User: What does the starting design look like, and how does it sit? The target is the Arcicella response regulator of citrate/malate metabolism, or possibly one domain of it.

Target: MDSYGILYENTILENQLIDYLDRITFLKREWSGSFDDVEKFLHEKPVDLLFISVESPPQEMIVLLEKLAFSNNTIVISSPKALPNFEKTLTPCIIEYIIRPLTFELVVSAIMKYSMKYD

Starting minibinder: MHRLAFRFKLFLTFLKDKLNNEKLDALAKEFMEINDDKEAAKKFEDVVDLYKSLKDQISDEDRKELDDELSKIIKEYKKLKKKRKKKKKK

This is the structural model for those sequences.
Amino acid sequence: MDSYGILYENTILENQLIDYLDRITFLKREWSGSFDDVEKFLHEKPVDLLFISVESPPQEMIVLLEKLAFSNNTIVISSPKALPNFEKTLTPCIIEYIIRPLTFELVVSAIMKYSMKYD
Amino acid sequence: MHRLAFRFKLFLTFLKDKLNNEKLDALAKEFMEINDDKEAAKKFEDVVDLYKSLKDQISDEDRKELDDELSKIIKEYKKLKKKRKKKKKK
């Protein structure tokens, strides 16, 4: 069973993500939490897929996100005005960017793209 | 191969979000127990036939998205069935 974790900057906005992912019953949520705890989460419960929700990440968070997206399959959710400027060579494992507002269709499409990575 | 079963589960989950249908619920429940892509491939035509029978009940916008996702699954399925092209037809 494929598993995922959720990292978020603003918990109120991501209740929709949690609701949508709960409808996808063949994926297991191992954890959901803030960026401050990400190293602990990944050490204790590694996952196949990261959902990363950001609004206006500071530069130090962008550096952390690049580290995560170097080795972890990642779906990034962002506002249209604040799309993170990731360095492409440092983020080869980004599957998809989802621009808010979030919909179930967008979540499904990103997960479908994740499923195609090893074609 | 693993991804075909996964993709069917995802497609059927998406379709269930748009429709209430007893045959759809039964097929989706069956697929949640399938993890082998060869087993999923045997049921390919069942999924396609069910979708064709239901697609007129879905909005044009949602149908376009479902058709797009299904086309991705069809490509993977055809790769599995595709004859090896070492065989000349000259």

Expert: The binder's first helix lays Phe6, Leu10 and Phe14 along a hydrophobic target surface that includes Ile24, Phe26, Phe104, Val108, Ile111 and Met112. Binder Arg7 and Asp17 form salt bridges with target Asp119 and Arg23. The second helix touches target Phe26, while the fourth runs past target Glu105, Met112, Met116 and Asp119. All structures and binding effects here are computed predictions, not measurements.

User: What does L10Y+F14M+K72E do?

Expert: It is predicted to be very damaging. Binder Leu10 normally nestles among target Ile24, Phe26, Val108, Ile111 and Met112, with Phe14 against Phe104 and Lys72 against Met116. The mutant has no reliable pose. Tyrosine may crowd the leucine's site, though any of the mutations could be responsible.

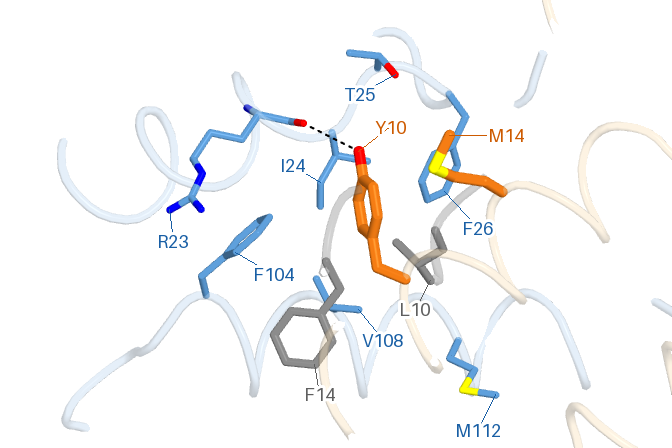
L10Y and F14M, with old side chains gray and new ones orange, near target Phe26, Phe104 and Val108 in blue. The close-ups each come from a single predicted structure, whose polar contacts are dashed; the discussion ignores those that don't recur across predictions.

User: And D17S?

Expert: This is expected to hurt. Serine still touches target Phe104 but loses the salt bridge to Arg23, suggesting that the negative charge matters.

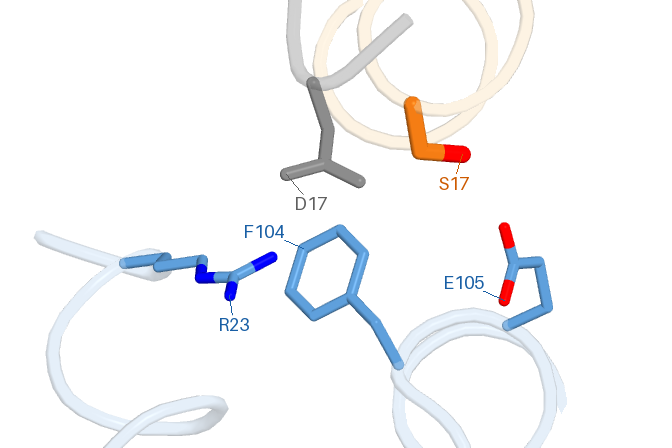
D17S near target Arg23 and Phe104.

User: What about D62A?

Expert: It is predicted to be harmless, with no gain either. Alanine removes a negative charge near target Glu105 and makes no lasting contact, so that repulsion seems to cost little. The starting design remains the running best.

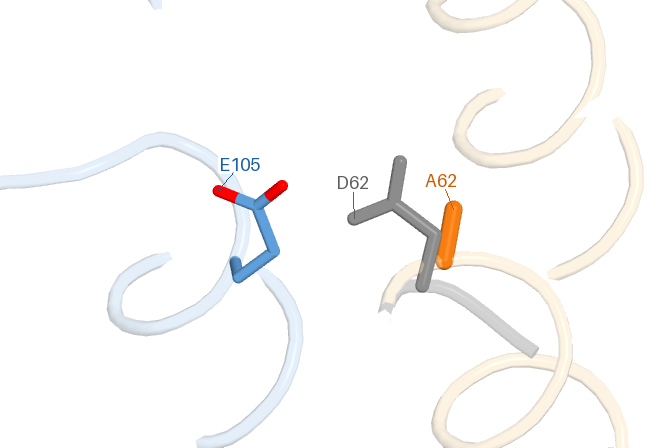
D62A near target Glu105.

User: How does L10R+M32R+E76D fare?

Expert: It is predicted to bind far more weakly, and no trustworthy pose emerges. Arginines replace binder Leu10 and Met32, which both lean on target Phe26, while Asp76 remains acidic where Glu76 faces target Asp119. Burying charge at position 10 is a plausible culprit.

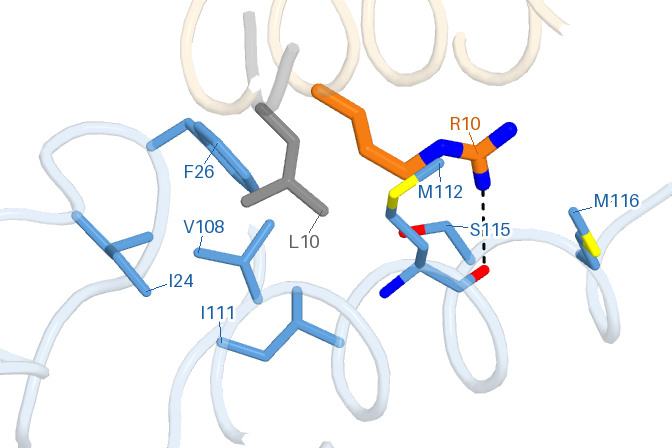
L10R near target Ile24, Phe26 and Ile111.

User: And R7H+K9E+K72P?

Expert: The combination is expected to hurt badly. Binder Arg7 ordinarily hydrogen-bonds to target Ser115 and pairs with Asp119, while Lys9 rests on Phe26 and Lys72 on Met116. Proline could also disrupt the fourth helix, but without a dependable pose the cause is unresolved.

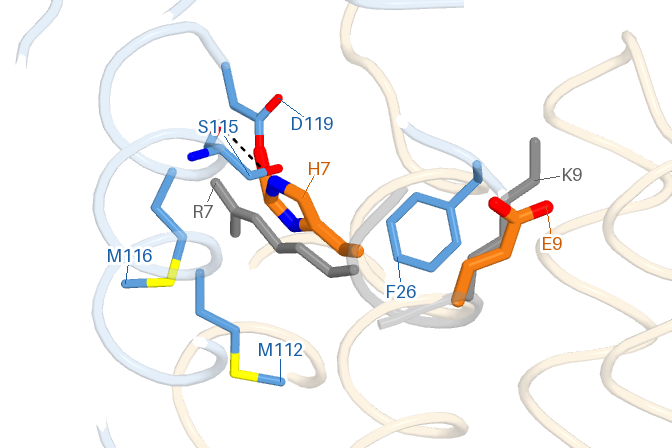
R7H and K9E near target Phe26, Ser115 and Asp119.

User: What happens with F14W+E76R?

Expert: This pair is predicted to be advantageous and becomes the running best. Binder Arg76 turns a repulsion with target Asp119 into a salt bridge. Trp14 keeps target Glu105 and Val108 but loses Phe104, and binder Lys18 now lies against Glu105. The charge reversal is an appealing explanation, though the mutations come together.

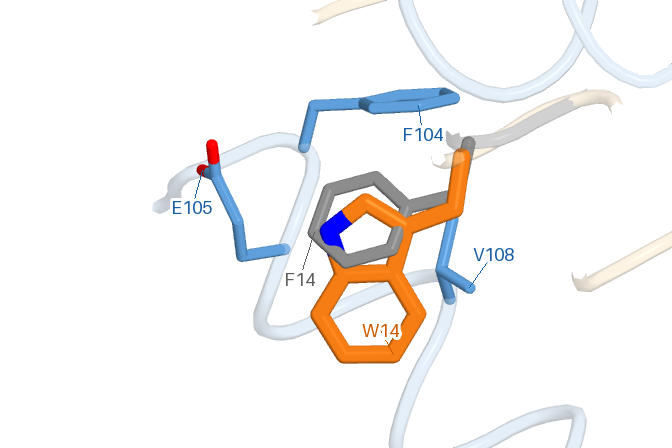
F14W near target Phe104, Glu105 and Val108.

User: What about F11K+M32F?

Expert: It is predicted to be very harmful. Binder Lys11 settles against target Met112, which Phe11 only grazes, and Phe32 keeps the contact with target Phe26. Binder Lys72 loses target Met116, but the contacts hardly explain so large a setback.

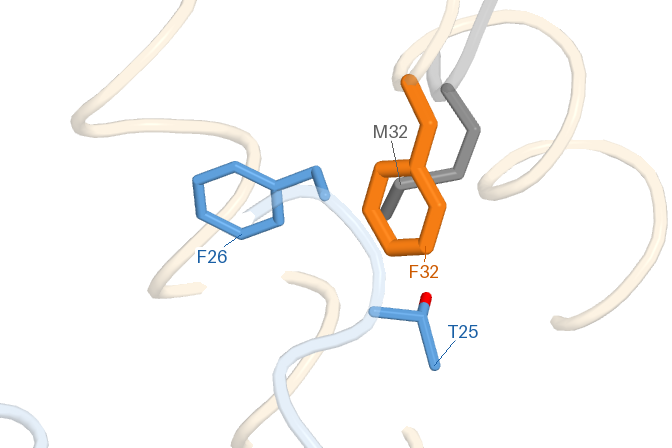
M32F near target Thr25 and Phe26.

User: And E69M?

Expert: This is expected to help, and it joins the running best. Binder Glu69 scarcely reaches target Met112, whereas methionine packs against it. Binder Ile73 also gains Met112, and Arg76 gains target Met116. A flexible, nonpolar side chain probably suits this greasy patch better than a carboxylate.

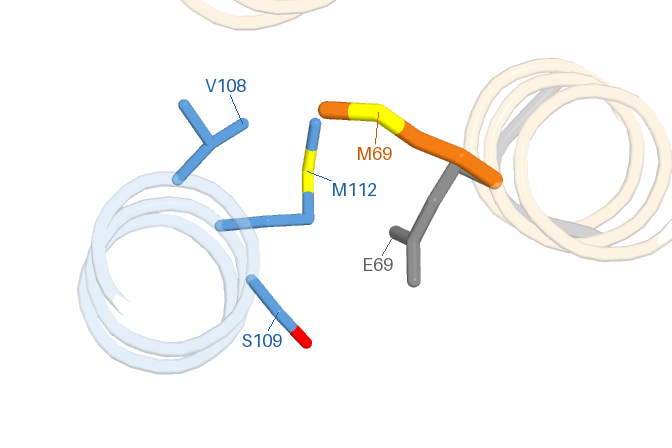
E69M near target Val108 and Met112.

User: What does R7Y do?

Expert: The mutant is predicted to bind more weakly. Tyrosine still covers target Met112, Ser115 and Met116, but trades the Ser115 hydrogen bonds and Asp119 salt bridge for a hydrogen bond to Asp119. Packing apparently cannot replace arginine's polar network.

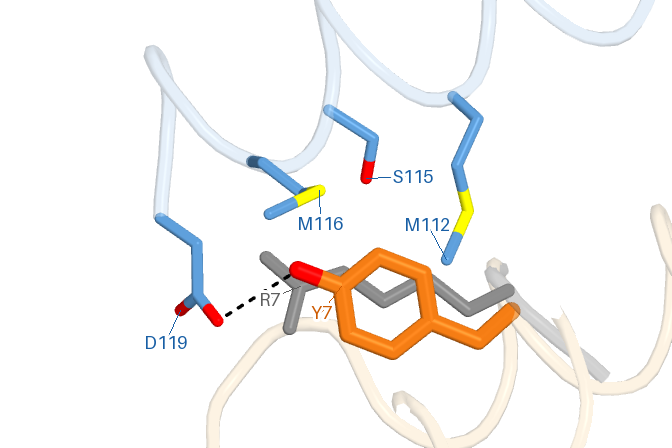
R7Y near target Ser115 and Asp119.

User: How about K18H?

Expert: It is predicted to be harmful. Histidine still touches target Glu105 but loses lysine's salt bridge, probably because it is shorter and mostly uncharged.

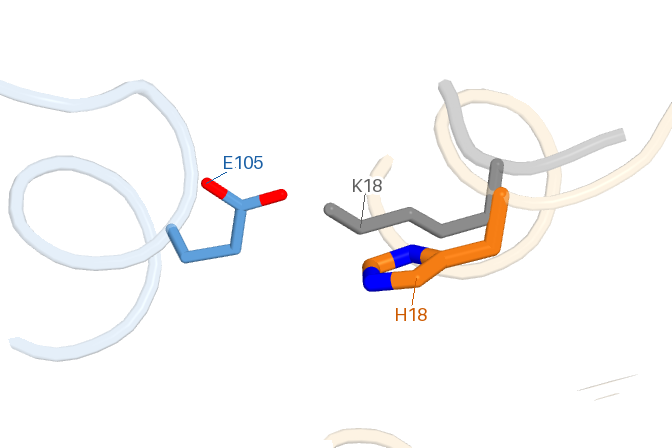
K18H near target Glu105.

User: And R7L+M32H+I73W?

Expert: Together they are expected to hurt severely. Binder Leu7 loses arginine's polar bonds and its contact with target Met112. His32 leaves target Phe26 to hydrogen-bond with Thr25, and Trp73 adds Met116 to its Met112 contact. The new contacts seem unable to offset the losses.

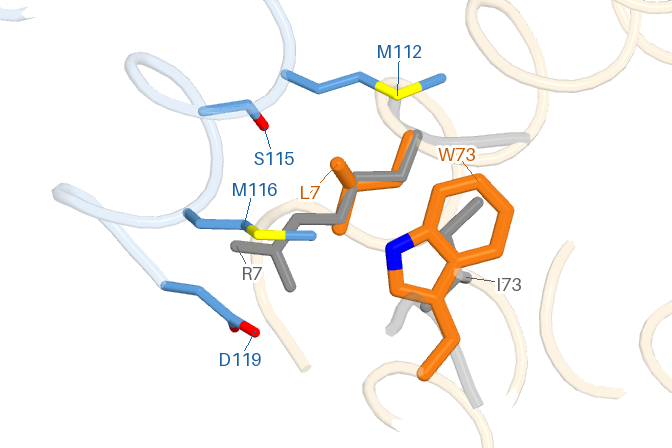
R7L and I73W near target Met112, Met116 and Asp119.

User: What about F6Y+L10D?

Expert: The predicted damage is large, and the binder has no convincing placement. Its Phe6 normally fits among target Phe26, Leu27, Ile111 and Tyr114, beside Leu10. Adding a hydroxyl and a carboxylate to this hydrophobic center is probably costly, though their shares are unknown.

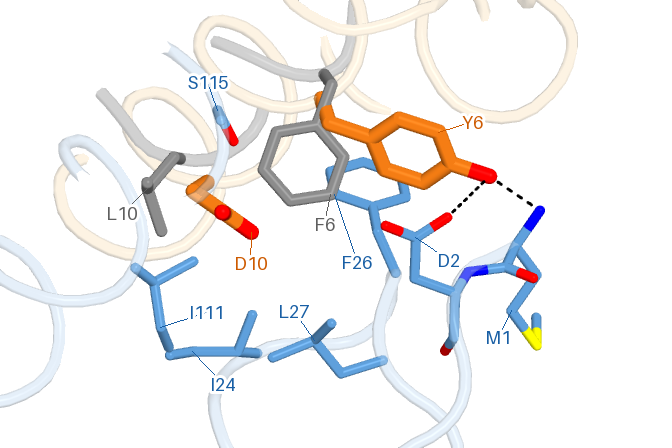
F6Y and L10D near target Phe26, Leu27 and Ile111.

User: How does R3L+R7M+E65I fare?

Expert: Weaker binding is predicted. Binder Leu3 gives up a salt bridge with target Asp2 to rest on Ser115 and Asp119. Met7 keeps target Met112 and Met116 but loses the polar bonds, and Ile65 finds no stable partner. Binder Lys79 now pairs with Asp119, apparently without making up the difference.

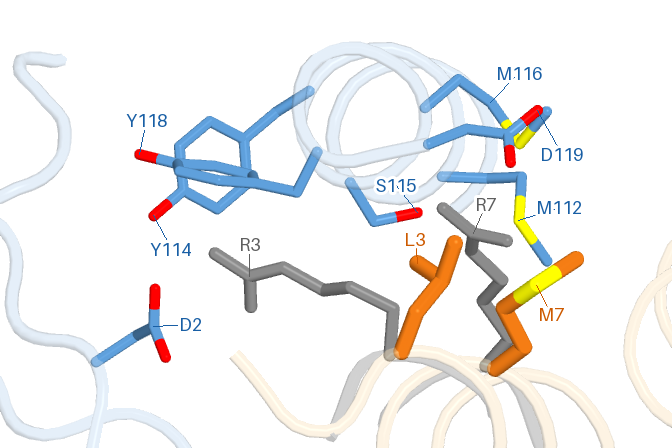
R7M and R3L near target Asp2, Ser115 and Asp119.

User: And W14F+E65L+K89G?

Expert: The mutant is predicted to bind more tightly and becomes the running best. Restoring binder Phe14 recovers target Phe104, and Leu65 rests against target Glu105, which Glu65 only brushes. Position 89 has no steady target contact before or after. Improved packing around Phe104 and Glu105 may explain the gain, but no mutation is isolated.

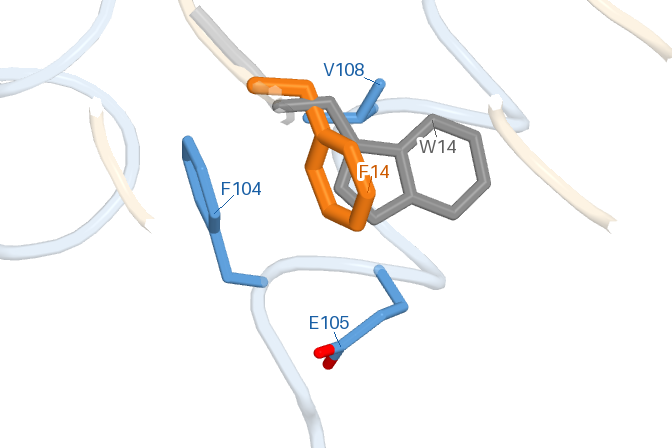
W14F near target Phe104, Glu105 and Val108.

User: What does R3S+F14P do?

Expert: It is predicted to be highly damaging. Binder Ser3 loses arginine's salt bridge to target Asp2 and hydrogen bond to Tyr114, and binder Phe6 slips off both residues. Pro14 keeps phenylalanine's target neighbors but may distort the helix.

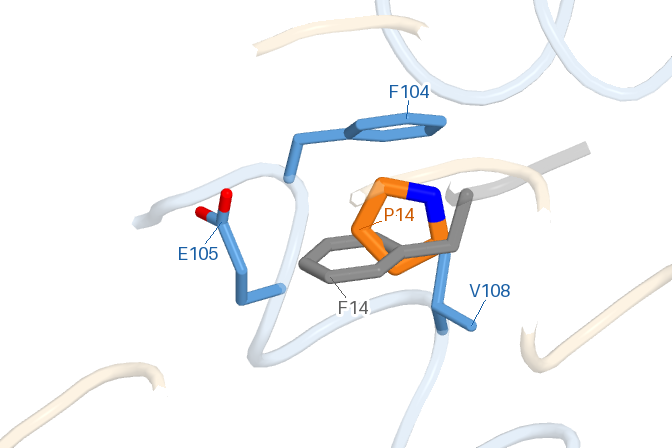
F14P near target Phe104, Glu105 and Val108.

User: And R7H+K9F+M32D?

Expert: This is expected to hurt greatly. Binder His7 retains hydrogen bonds to target Ser115 but loses Asp119 and Met112. Phe9 stays on target Phe26, while Asp32 lets go of it. Both the missing salt bridge and the lost packing could contribute.

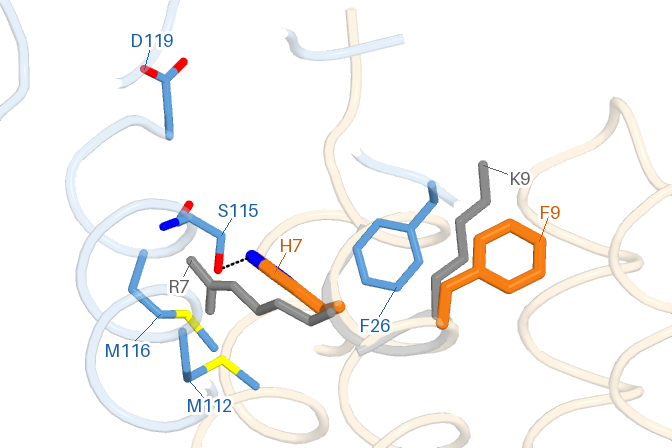
R7H and K9F near target Phe26, Ser115 and Asp119.

User: Which design comes out best overall?

Expert: The one carrying E65L+E69M+E76R+K89G, with position 14 back to phenylalanine. It is predicted to bind much more tightly than the start, with a confidently modelled interface.

Final design: MHRLAFRFKLFLTFLKDKLNNEKLDALAKEFMEINDDKEAAKKFEDVVDLYKSLKDQISDEDRKLLDDMLSKIIKRYKKLKKKRKKKKGK

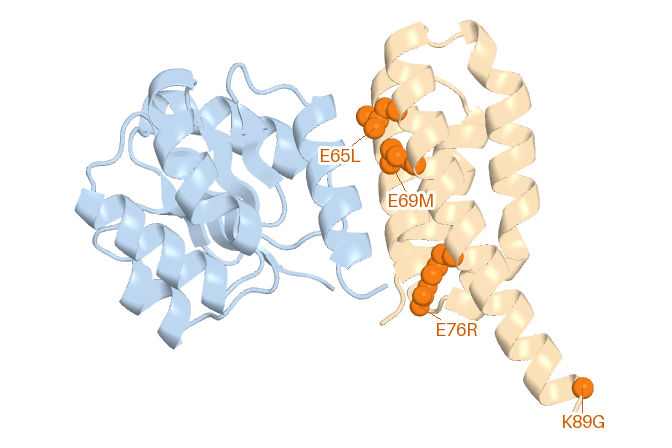
The final complex, with the target pale blue, the binder pale orange and side chains that differ from the start as orange spheres.

User: So what does this target want from a binder?

Expert: The predictions favor a hydrophobic stripe of binder Phe6, Leu10 and Phe14, running from target Phe26 and Ile111 to Val108 and Phe104. Binder Met32 adds cover on Phe26, and Met69 improves packing on target Met112. Leu65 accompanies a gain, though its own contribution is uncertain.

Around that center, they favor complementary charges: binder Arg3 for target Asp2, Asp17 for Arg23, Lys18 for Glu105, and Arg7 and Arg76 for Asp119. Arg7 also hydrogen-bonds to target Ser115, and every mutant replacing it fares worse.

They argue against losing those salt bridges, placing charged or bulky polar residues at position 10, and putting proline in the contacting helices, although the evidence on position 10 and proline comes only from combined mutations.